# Reshaping a minibinder against CheW

CheW is an adaptor protein that couples bacterial chemoreceptors to the kinase CheA. Our target comes from Spirochaetota, and the sequence shown may cover just one domain. The binding site spans several strands and their neighbouring loops, and the starting design is a 64-residue minibinder that meets it with two helices.

Target sequence: MSTDAENQYVAFKLGNEEYGVKILSVQEIYSLPVLTRIPNTPPFIKGVINLRGDVIPIIDLRTKFNMEHQETGKNSVIIVAKTGAEEKNLKTIGMVVDTVSDVLTFSRDNIQDMPEFSSGINTRYIEKMGKIGDRLVILLNLEKLLSLEELTQIDSISRK

Starting binder: SERDVKIVFRHLQRKFDALMEAIENAGEGGLGIVENMLAIFLFTAKYFADELKKYIKELEEANQ

The two are predicted to dock like this:
């Protein structure tokens, strides 16, 4: 039984799949507010919100992962989290998800690291997979979720 | 346990179906979806293999 917050994940759903992000990266969870759209942004950027004076870009994970545009559901929420490669350069983003389930704790017996596949498949943002009961949860690496180019784009949005 | 193996197998079946659906729709700009679904399927298959190995070891220990 792990007592470390490092093994805790906020679980959420996108379509028929369940995902998780490390709880230590999550700052806040909100019901989906009215978003301010920004013209000439990539499709995965839904817009922005103002959170206590900070402009936070809102990412549509469905678009990012599935290359499809979908309307947000009535239970949609925003997970506000920090992402990025360097602790000094972490960016705050919001991620739109279908629902937030709960906080899950994984032990070494029910979590595995992403193996290296020789097929050339590269989904850098999928880090681990864990099982709890009947649920199999895909655990994301927020540091690798966005490319350097995408991080630059959201940084310019956040500064405004 | 046998229950754990069956649970993961059901997930693997659903991931395979999702992968095949993504392949069928690839002509609609779905190449990134195919790669994502393939990675998830392969990861789930490895998870299944590991659960199955655990279960087989449990059976061997119970039969001594």
């Amino acid at each position: 039984m792990s007592t470390d917050a490092e093994n805790q994940y906020v679980a959420f759903k996108l379509g028929n799949e369940e995902y998780g992000v490390k709880i230590l990266s999550v700052q806040e969870i909100y019901s989906l507010p009215v978003l301010t759209r920004i013209p000439n942004t990539p499709p995965f950027i839904k817009g922005v919100i103002n959170l206590r004076g900070d402009v936070i870009p809102i990412i549509d994970l469905r678009t990012k992962f599935n290359m499809e545009h979908q309307e947000t559901g009535k239970n949609s929420v925003i997970i506000v989290a920090k992402t990025g490669a360097e602790e000094k350069n972490l960016k705050t983003i919001g991620m739109v998800v279908d629902t937030v389930s709960d906080v899950l704790t994984f032990s070494r017996d029910n979590i595995q690291d992403m193996p290296e596949f020789s097929s050339g498949i590269n989904t850098r943002y999928i880090e681990k997979m864990g099982k709890i009961g009947d649920r199999l949860v895909i655990l994301l690496n927020l540091e690798k979720l966005l490319s350097l180019e995408e991080l630059t784009q959201i940084d310019s949005i956040s500064r405004k | 346990s046998e229950r754990d193996v069956k649970i993961v197998f059901r997930h693997l079946q659903r991931k395979f179906d999702a992968l095949m659906e993504a392949i069928e729709n690839a002509g609609e700009g779905g190449l990134g979806i195919v790669e994502n679904m393939l990675a998830i399927f392969l990861f789930t298959a490895k998870y299944f293999a590991d659960e199955l190995k655990k279960y087989i070891k449990e059976l061997e220990e119970a039969n001594q």

On CheW, the site includes hydrophobic residues such as Met114, Phe117, Ile126, Met129 and Leu136, alongside polar ones such as Glu17, Glu68, Gln112, Lys131 and Asp134.

All structures and effects here come from computation, not from experiment. Each variant is made from the best design so far, the incumbent, and compared with it. Swaps always refer to the binder.

## K46Y

The binder's Lys46, in helix 2, hydrogen-bonds to the target's Gln112 and rests against Pro115. Owing to K46Y, the complex is predicted to strengthen, and this variant becomes the incumbent.

Tyrosine gives up the hydrogen bond but lies against both Met114 and Pro115 of CheW. A broad ring probably covers this nonpolar patch better than a flexible, charged chain.

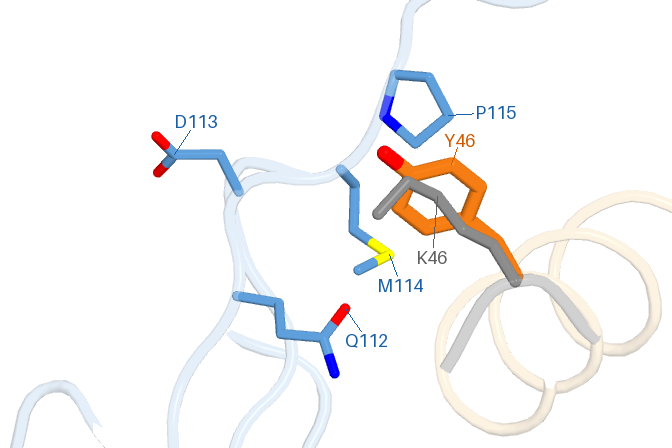
K46Y beside target Gln112, Met114 and Pro115, with the old side chain gray, the new one orange and target residues blue. In every panel, a dashed line is a polar contact in that particular model; the text counts only contacts that most of the models share.

## V8A/L42H/E51R

Val8 in helix 1 touches the target's Lys131. In helix 2, Leu42 meets target Phe117 and Glu51 grazes Gln112. Once these swaps are made, the binder is expected to grip far more loosely than the incumbent.

No reliable binding arrangement emerges, so there are no new contacts to inspect. Shrinking one hydrophobic side chain and making another polar could both hurt, but their effects cannot be separated.

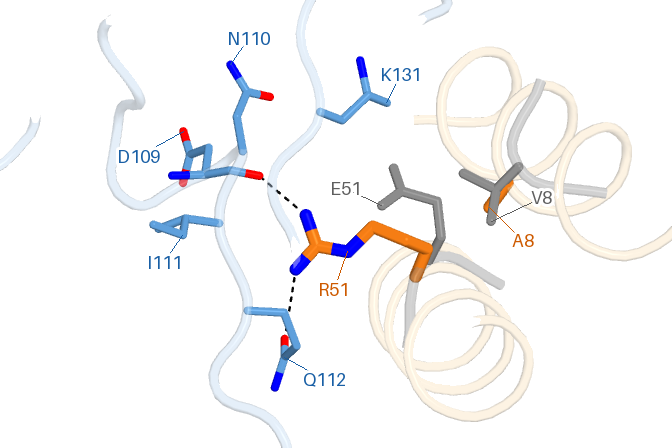
E51R and V8A, with target Asn110, Gln112 and Lys131.

## I33F/F43N/Y47L

The binder's Ile33 touches CheW's Met67 and Glu68, while Phe43 sits among Met114, Pro115, Phe117, Thr123 and Ile126. Binder Tyr47 hydrogen-bonds to the target's Asn110 backbone and contacts Gln112, Met129, Lys131 and Leu136. Given these swaps, the binder is predicted to bind far worse.

Phe33 meets target Asn66 and Met67, and Asn43 puts a polar amide in greasy surroundings. Leu47 loses the hydrogen bond along with target Met129 and Leu136. Replacing both aromatic rings plausibly weakens the centre of the interface.

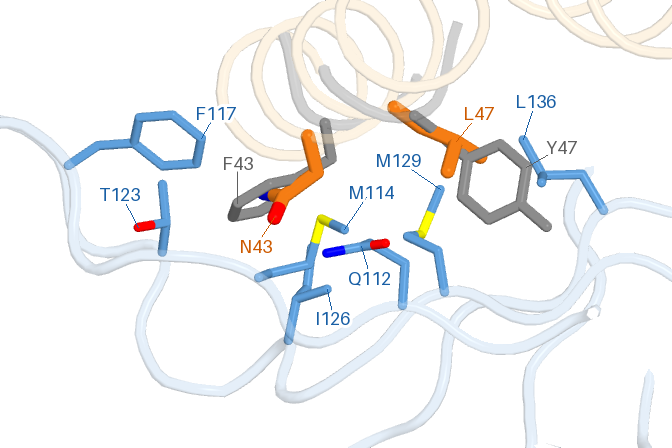
Y47L and F43N, with target Gln112, Met114, Phe117, Ile126 and Met129.

## I40K/L42Y/T44W

In helix 2, Ile40 contacts the target's Glu17 and Ile138, Leu42 its Phe117, and Thr44 its Leu136. With all three swapped, the modelled complex weakens sharply.

The binder cannot be placed with confidence. A charge beside target Ile138 or a bulky tryptophan against Leu136 might be hard to accommodate, though neither is tested alone.

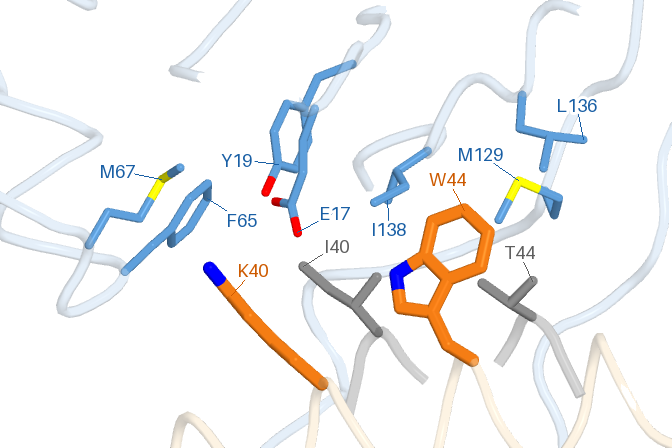
I40K and T44W, with target Glu17, Leu136 and Ile138.

## D4Q/H11N/E35L

In helix 1, Asp4 forms a salt bridge with CheW's Lys131, and His11 hydrogen-bonds to its Asp134 backbone while touching Leu136. Glu35 in helix 2 only brushes target Ile121. Once the swaps are in, the predicted grip is much looser than the incumbent's.

Asn11 keeps histidine's contacts and Leu35 remains peripheral. Gln4 trades the salt bridge for a hydrogen bond, and the bridge from binder Arg3 to target Asp134 also disappears. Lost charge pairing may explain part of the drop.

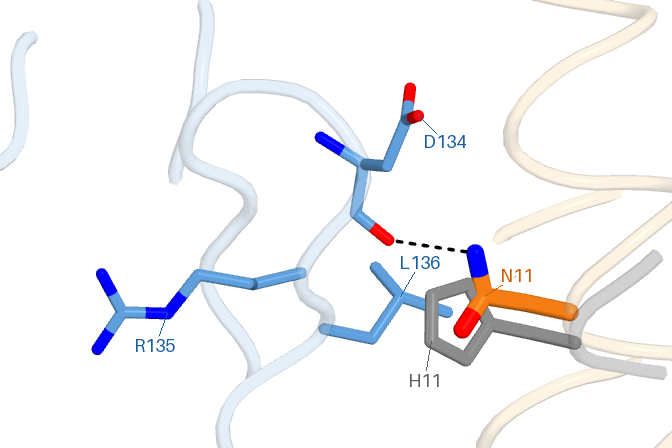
H11N, with target Asp134, Arg135 and Leu136.

## I33L/A39R

The binder's Ile33 lies against target Met67 and Glu68, and its small Ala39 touches only Thr123. If the binder is given I33L/A39R, it is predicted to bind worse.

Leu33 shifts to target Asn66. Arg39 reaches target Ile121, Thr123, Tyr125 and Ile126, hydrogen-bonding to Thr123 and Tyr125. These richer contacts do not explain the loss, although partly burying a charge could cost more than they return.

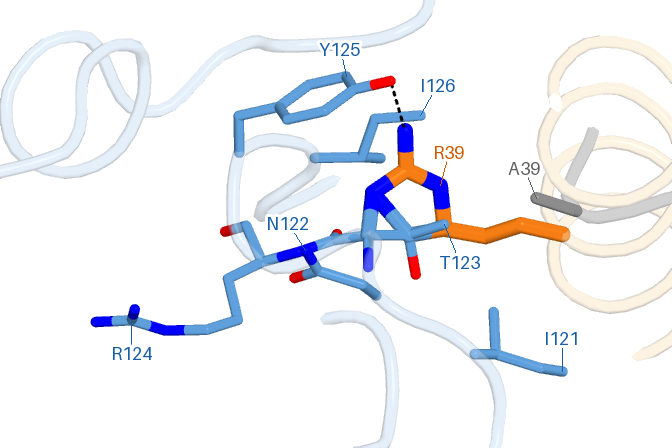
A39R, with target Ile121, Thr123, Tyr125 and Ile126.

## F43R/E51D

Binder Phe43 occupies the hollow around CheW's Met114, Phe117 and Ile126, while Glu51 skims Gln112. Owing to this pair of swaps, the complex weakens in the prediction.

Arg43 still reaches the hollow and hydrogen-bonds to target Thr123, but loses Pro115. Asp51 barely reaches target Lys131. A charge among hydrophobic residues seems the likelier culprit.

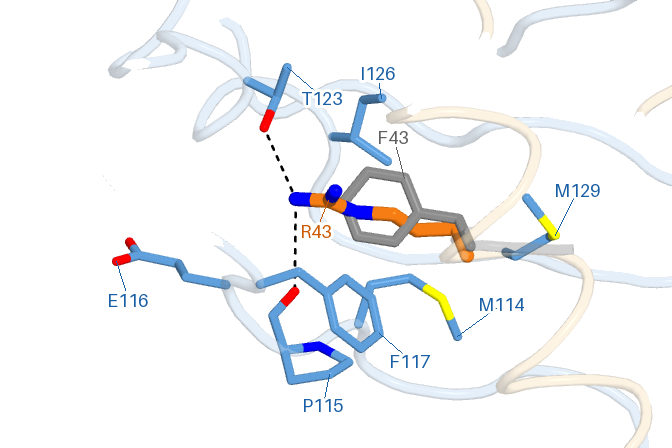
F43R, with target Met114, Phe117, Thr123 and Ile126.

## A39L/E51P

Ala39 faces the target's Thr123, and Glu51 sits further along helix 2, at the fringe of target Gln112. After these swaps, the binder is expected to hold on far more loosely.

The prediction gives no trustworthy placement. Proline lacks the backbone NH that a helix needs and may distort helix 2, so this result says little about leucine at position 39.

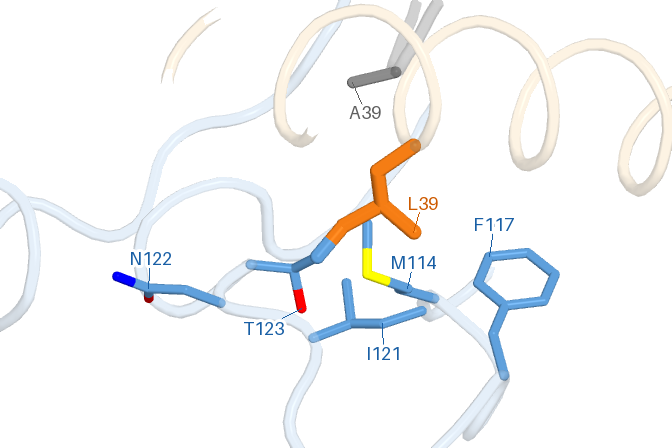
A39L, with target Phe117, Ile121 and Thr123.

## K15F/F43H/Y46E

Lys15 in helix 1 makes a salt bridge with CheW's Glu17. In helix 2, Phe43 and Tyr46 both contact target Met114 and Pro115. Given all three swaps, the binder is predicted to bind much worse.

Its position on the target becomes uncertain. The swaps remove a charge partner and put more polar groups over a hydrophobic patch, and either could contribute.

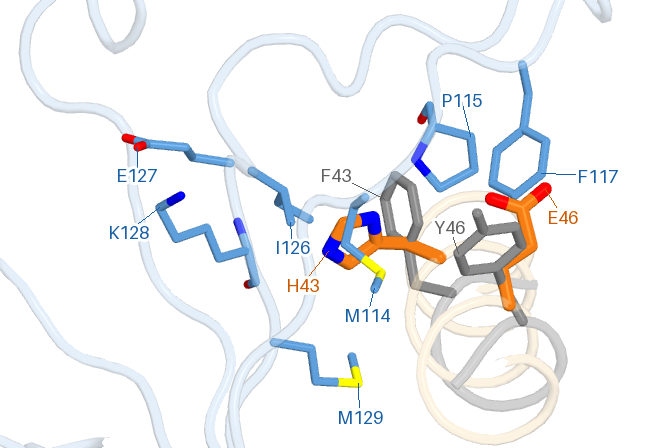
F43H and Y46E overlaid on the incumbent's pose, with target Met114, Pro115, Phe117 and Ile126.

## E24R/A39M/F43V

Glu24 in helix 1 has no lasting contact with CheW. Binder Ala39 touches target Thr123, and Phe43 sits one turn away in the hydrophobic hollow. With these swaps, the computed complex strengthens, giving a new incumbent.

Arg24 also makes no steady contact. Met39 spreads across target Ile121, Thr123, Tyr125 and Ile126, covering what arginine did without the charge. Val43 retains target Met114, Phe117 and Ile126 and adds Met129. The larger and smaller side chains may complement each other, but no single swap can take the credit.

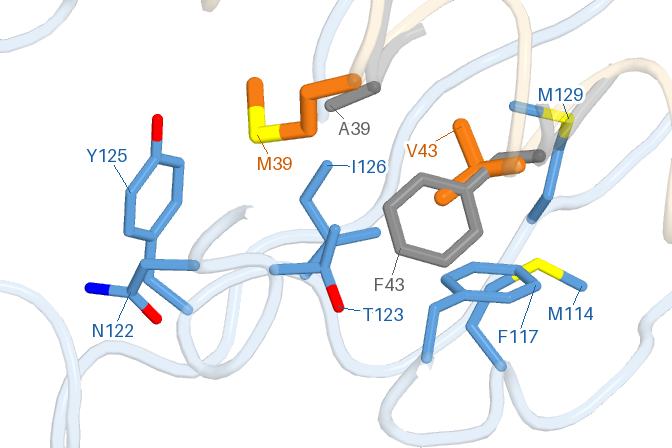
F43V and A39M, with target Met114, Phe117, Tyr125, Ile126 and Met129.

## H11D

The binder's His11 hydrogen-bonds to the backbone of target Asp134 and leans on Leu136. Once H11D is made, the predicted grip is looser than the incumbent's.

Asp11 keeps the Leu136 contact but loses the hydrogen bond, and binder Tyr47 loses its bond to target Asn110. Unlike histidine or asparagine, a charged aspartate side chain cannot donate a hydrogen bond, and it may also repel CheW's Asp134.

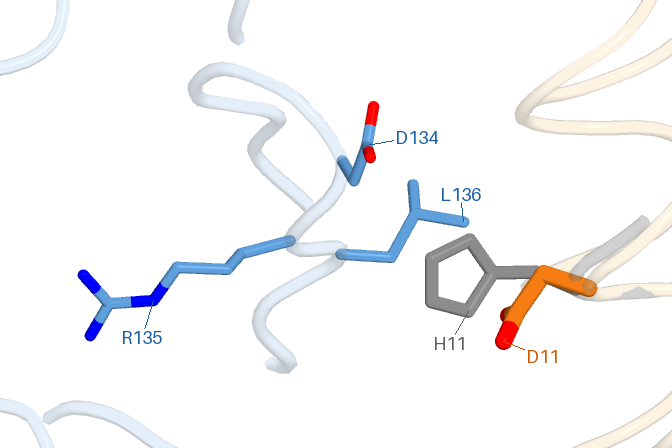
H11D, with target Asp134, Arg135 and Leu136.

## Y46M

Binder Tyr46 now covers CheW's Met114, Pro115 and Phe117. If it becomes methionine, the binder is expected to bind worse.

Met46 keeps target Pro115 and Phe117 but misses Met114, as the original lysine did. Hydrophobicity alone appears insufficient here, and the ring's breadth probably matters.

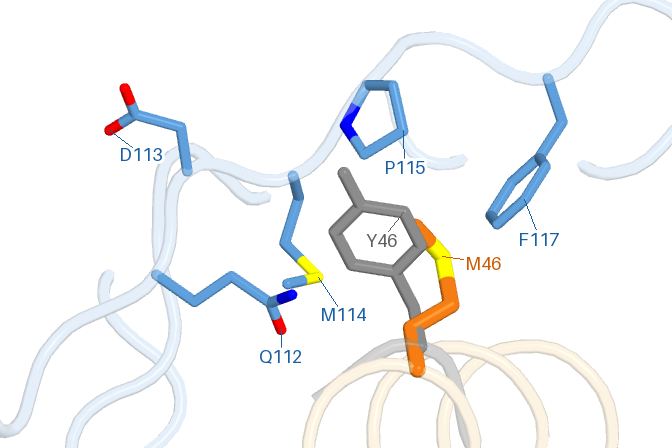
Y46M, with target Met114, Pro115 and Phe117.

## R10K/I33V

Arg10 in helix 1 has no steady partner on the target, and Ile33 in helix 2 now only grazes CheW's Asn66 and Glu68. With R10K/I33V, the complex is predicted to stay about as strong as before, so the incumbent stands.

Lys10 likewise finds no partner, and Val33 brushes target Asn66, Met67 and Glu68. Both swaps are conservative and peripheral, which probably explains the result.

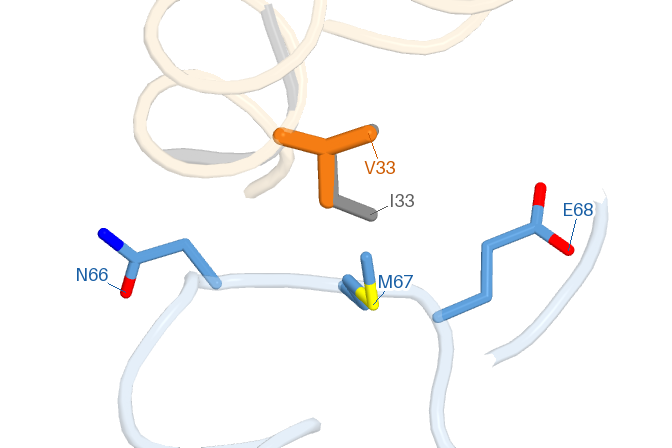
I33V, with target Asn66, Met67 and Glu68.

## I33L

Here binder Ile33, with its light touch on target Asn66 and Glu68, changes alone. Once it is leucine, the expected grip is about as tight as the incumbent's, and the swap is not kept.

Leu33 skims the same target loop as valine did. This tolerance suggests that arginine was the liability in I33L/A39R, although that variant had a different parent.

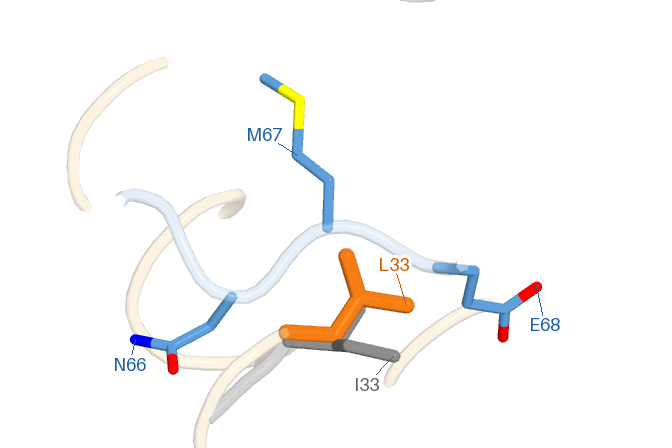
I33L, with target Asn66, Met67 and Glu68.

## V43M

The binder's Val43 nestles among CheW's Met114, Phe117, Ile126 and Met129. Given V43M, the binder is predicted to bind about the same, and valine stays.

Met43 extends to target Ile138, while binder Met39 loses target Tyr125. The hollow seems to accept nonpolar side chains of several sizes, whereas every variant with a polar residue here fared worse, albeit alongside other swaps.

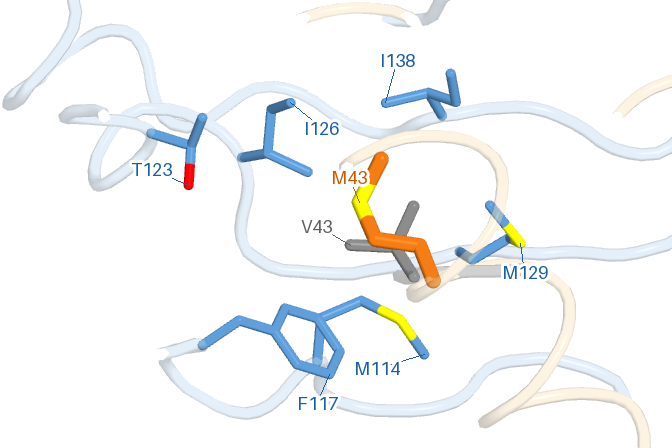
V43M, with target Met114, Phe117, Ile126, Met129 and Ile138.

## Y47M

Binder Tyr47 hydrogen-bonds to the target's Asn110 backbone and contacts Gln112, Met114, Met129, Lys131 and Leu136. Owing to Y47M, the modelled complex weakens.

Met47 retains only target Gln112, and binder positions 40, 42 and 43 lose hydrophobic contacts too. Tyrosine apparently supplies both a broad surface and a well-placed hydroxyl, which may help seat the whole helix.

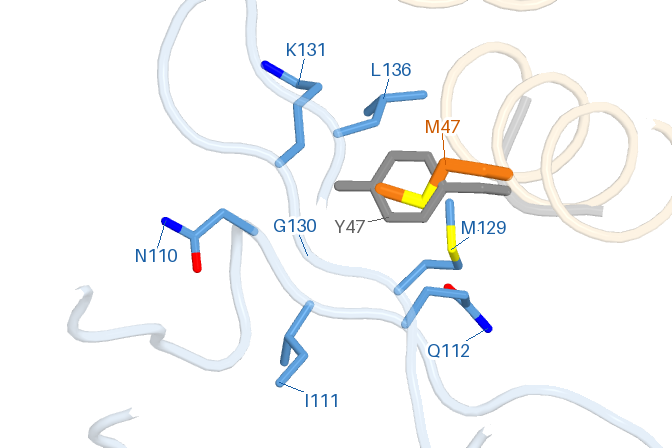
Y47M, with target Asn110, Gln112, Met129, Lys131 and Leu136.

## M37K/D50W

In helix 2, Met37 makes no consistent target contact, and Asp50 rests against CheW's Gln112. Once both are swapped, the binder is predicted to grip more tightly, and it takes over as incumbent.

Lys37 forms a salt bridge with target Glu68. Trp50 lies along target Asn110, Ile111 and Gln112 and hydrogen-bonds to Gln112. The swaps extend opposite ends of the interface, and either or both could account for the gain.

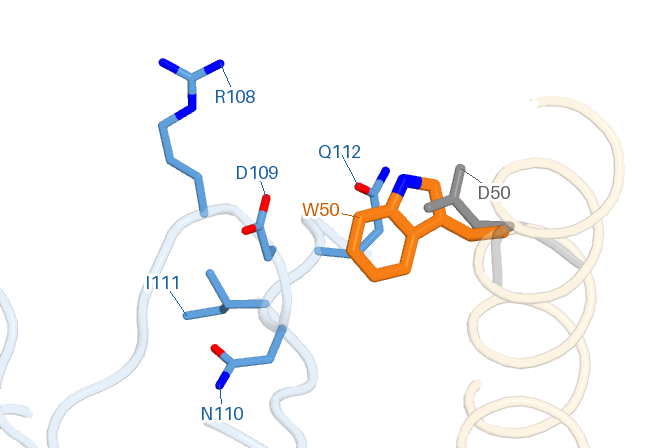
D50W, with target Asn110, Ile111 and Gln112.

## I7D/N36L/Y46N

Ile7 in helix 1 contacts the target's Lys131 and Asp134. In helix 2, Asn36 hydrogen-bonds to CheW's Phe65 backbone and touches Asn66, while Tyr46 covers its Met114 and Pro115. With these swaps, the binder is expected to bind worse.

Asp7 gains a salt bridge to target Lys131, but binder Lys37 loses its bridge to Glu68. Leu36 trades its hydrogen bond for contact with target Met67, and Asn46 keeps only Pro115. Losing Met114 fits the earlier pattern at position 46, though the blame may be shared.

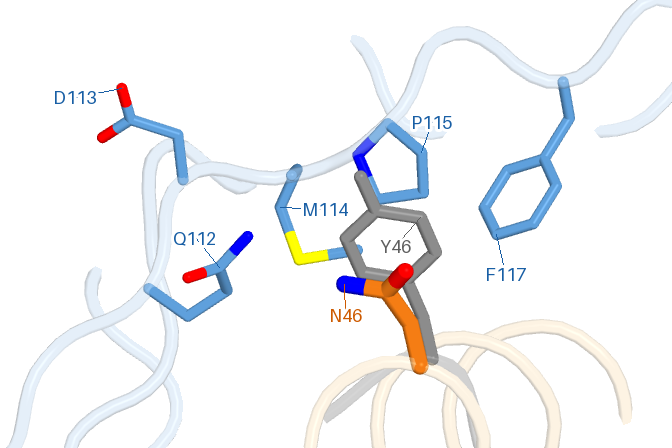
Y46N, with target Gln112, Met114 and Pro115.

## L42I/Y47R

The binder's Leu42 meets target Phe117, and Tyr47 reaches from CheW's Asn110 across to Leu136. Owing to L42I/Y47R, the complex is expected to weaken.

Ile42 preserves the Phe117 contact. Arg47 hydrogen-bonds to the target's Asn110 and Met129 backbones but keeps close packing only with Met129, and binder Trp50 loses its bond to Gln112. Hydrogen bonds probably cannot replace what the ring covers.

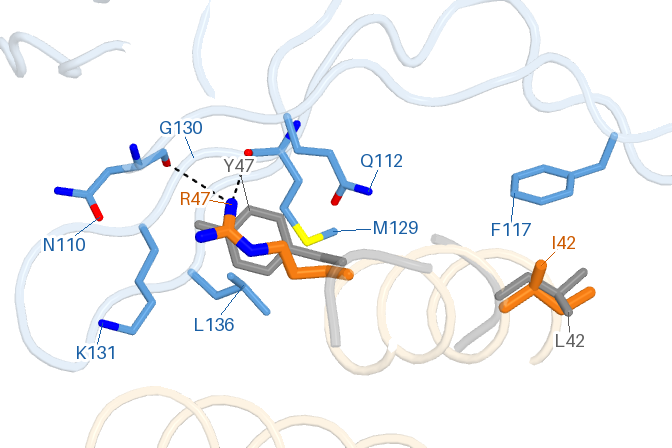
Y47R and L42I, with target Asn110, Phe117, Met129 and Leu136.

## What CheW wants from a binder

The best design overall carries E24R/M37K/A39M/F43V/K46Y/D50W. It is predicted to bind far better than the starting design, with a confidently modelled interface.

Final binder: SERDVKIVFRHLQRKFDALMEAIRNAGEGGLGIVENKLMIFLVTAYYFAWELKKYIKELEEANQ

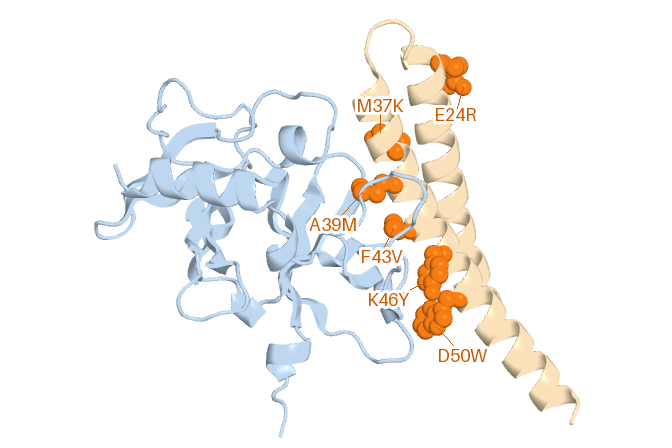
The final complex, with CheW pale blue, the binder pale orange and side chains that differ from the start as orange spheres.

The predictions favor a nonpolar face on helix 2. The binder's Met39, Ile40, Leu42 and Val43 cover the target surface around Met114, Phe117, Ile126, Met129 and Ile138, and methionine serves about as well as valine at 43. Tyrosine is preferred at 46, over target Met114 and Pro115, and at 47, where it combines wide coverage with a hydrogen bond to the target's Asn110 backbone. Single swaps support both tyrosines.

Around this core, the predictions favor binder Trp50 along target Asn110 to Gln112 and Lys37 opposite target Glu68, though they were tried only together. In helix 1, they favor a hydrogen-bond donor such as His11 near the target's Asp134 backbone. The binder's Asp4 and Lys15 pair with target Lys131 and Glu17, and variants that replaced them, among other swaps, did far worse. Binder position 33 accepts isoleucine, valine or leucine.

The predictions argue against losing either tyrosine ring or placing aspartate at 11. More tentatively, they disfavor charge at 39 or 40, polar side chains at 43 and proline within helix 2, even where a swap adds hydrogen bonds.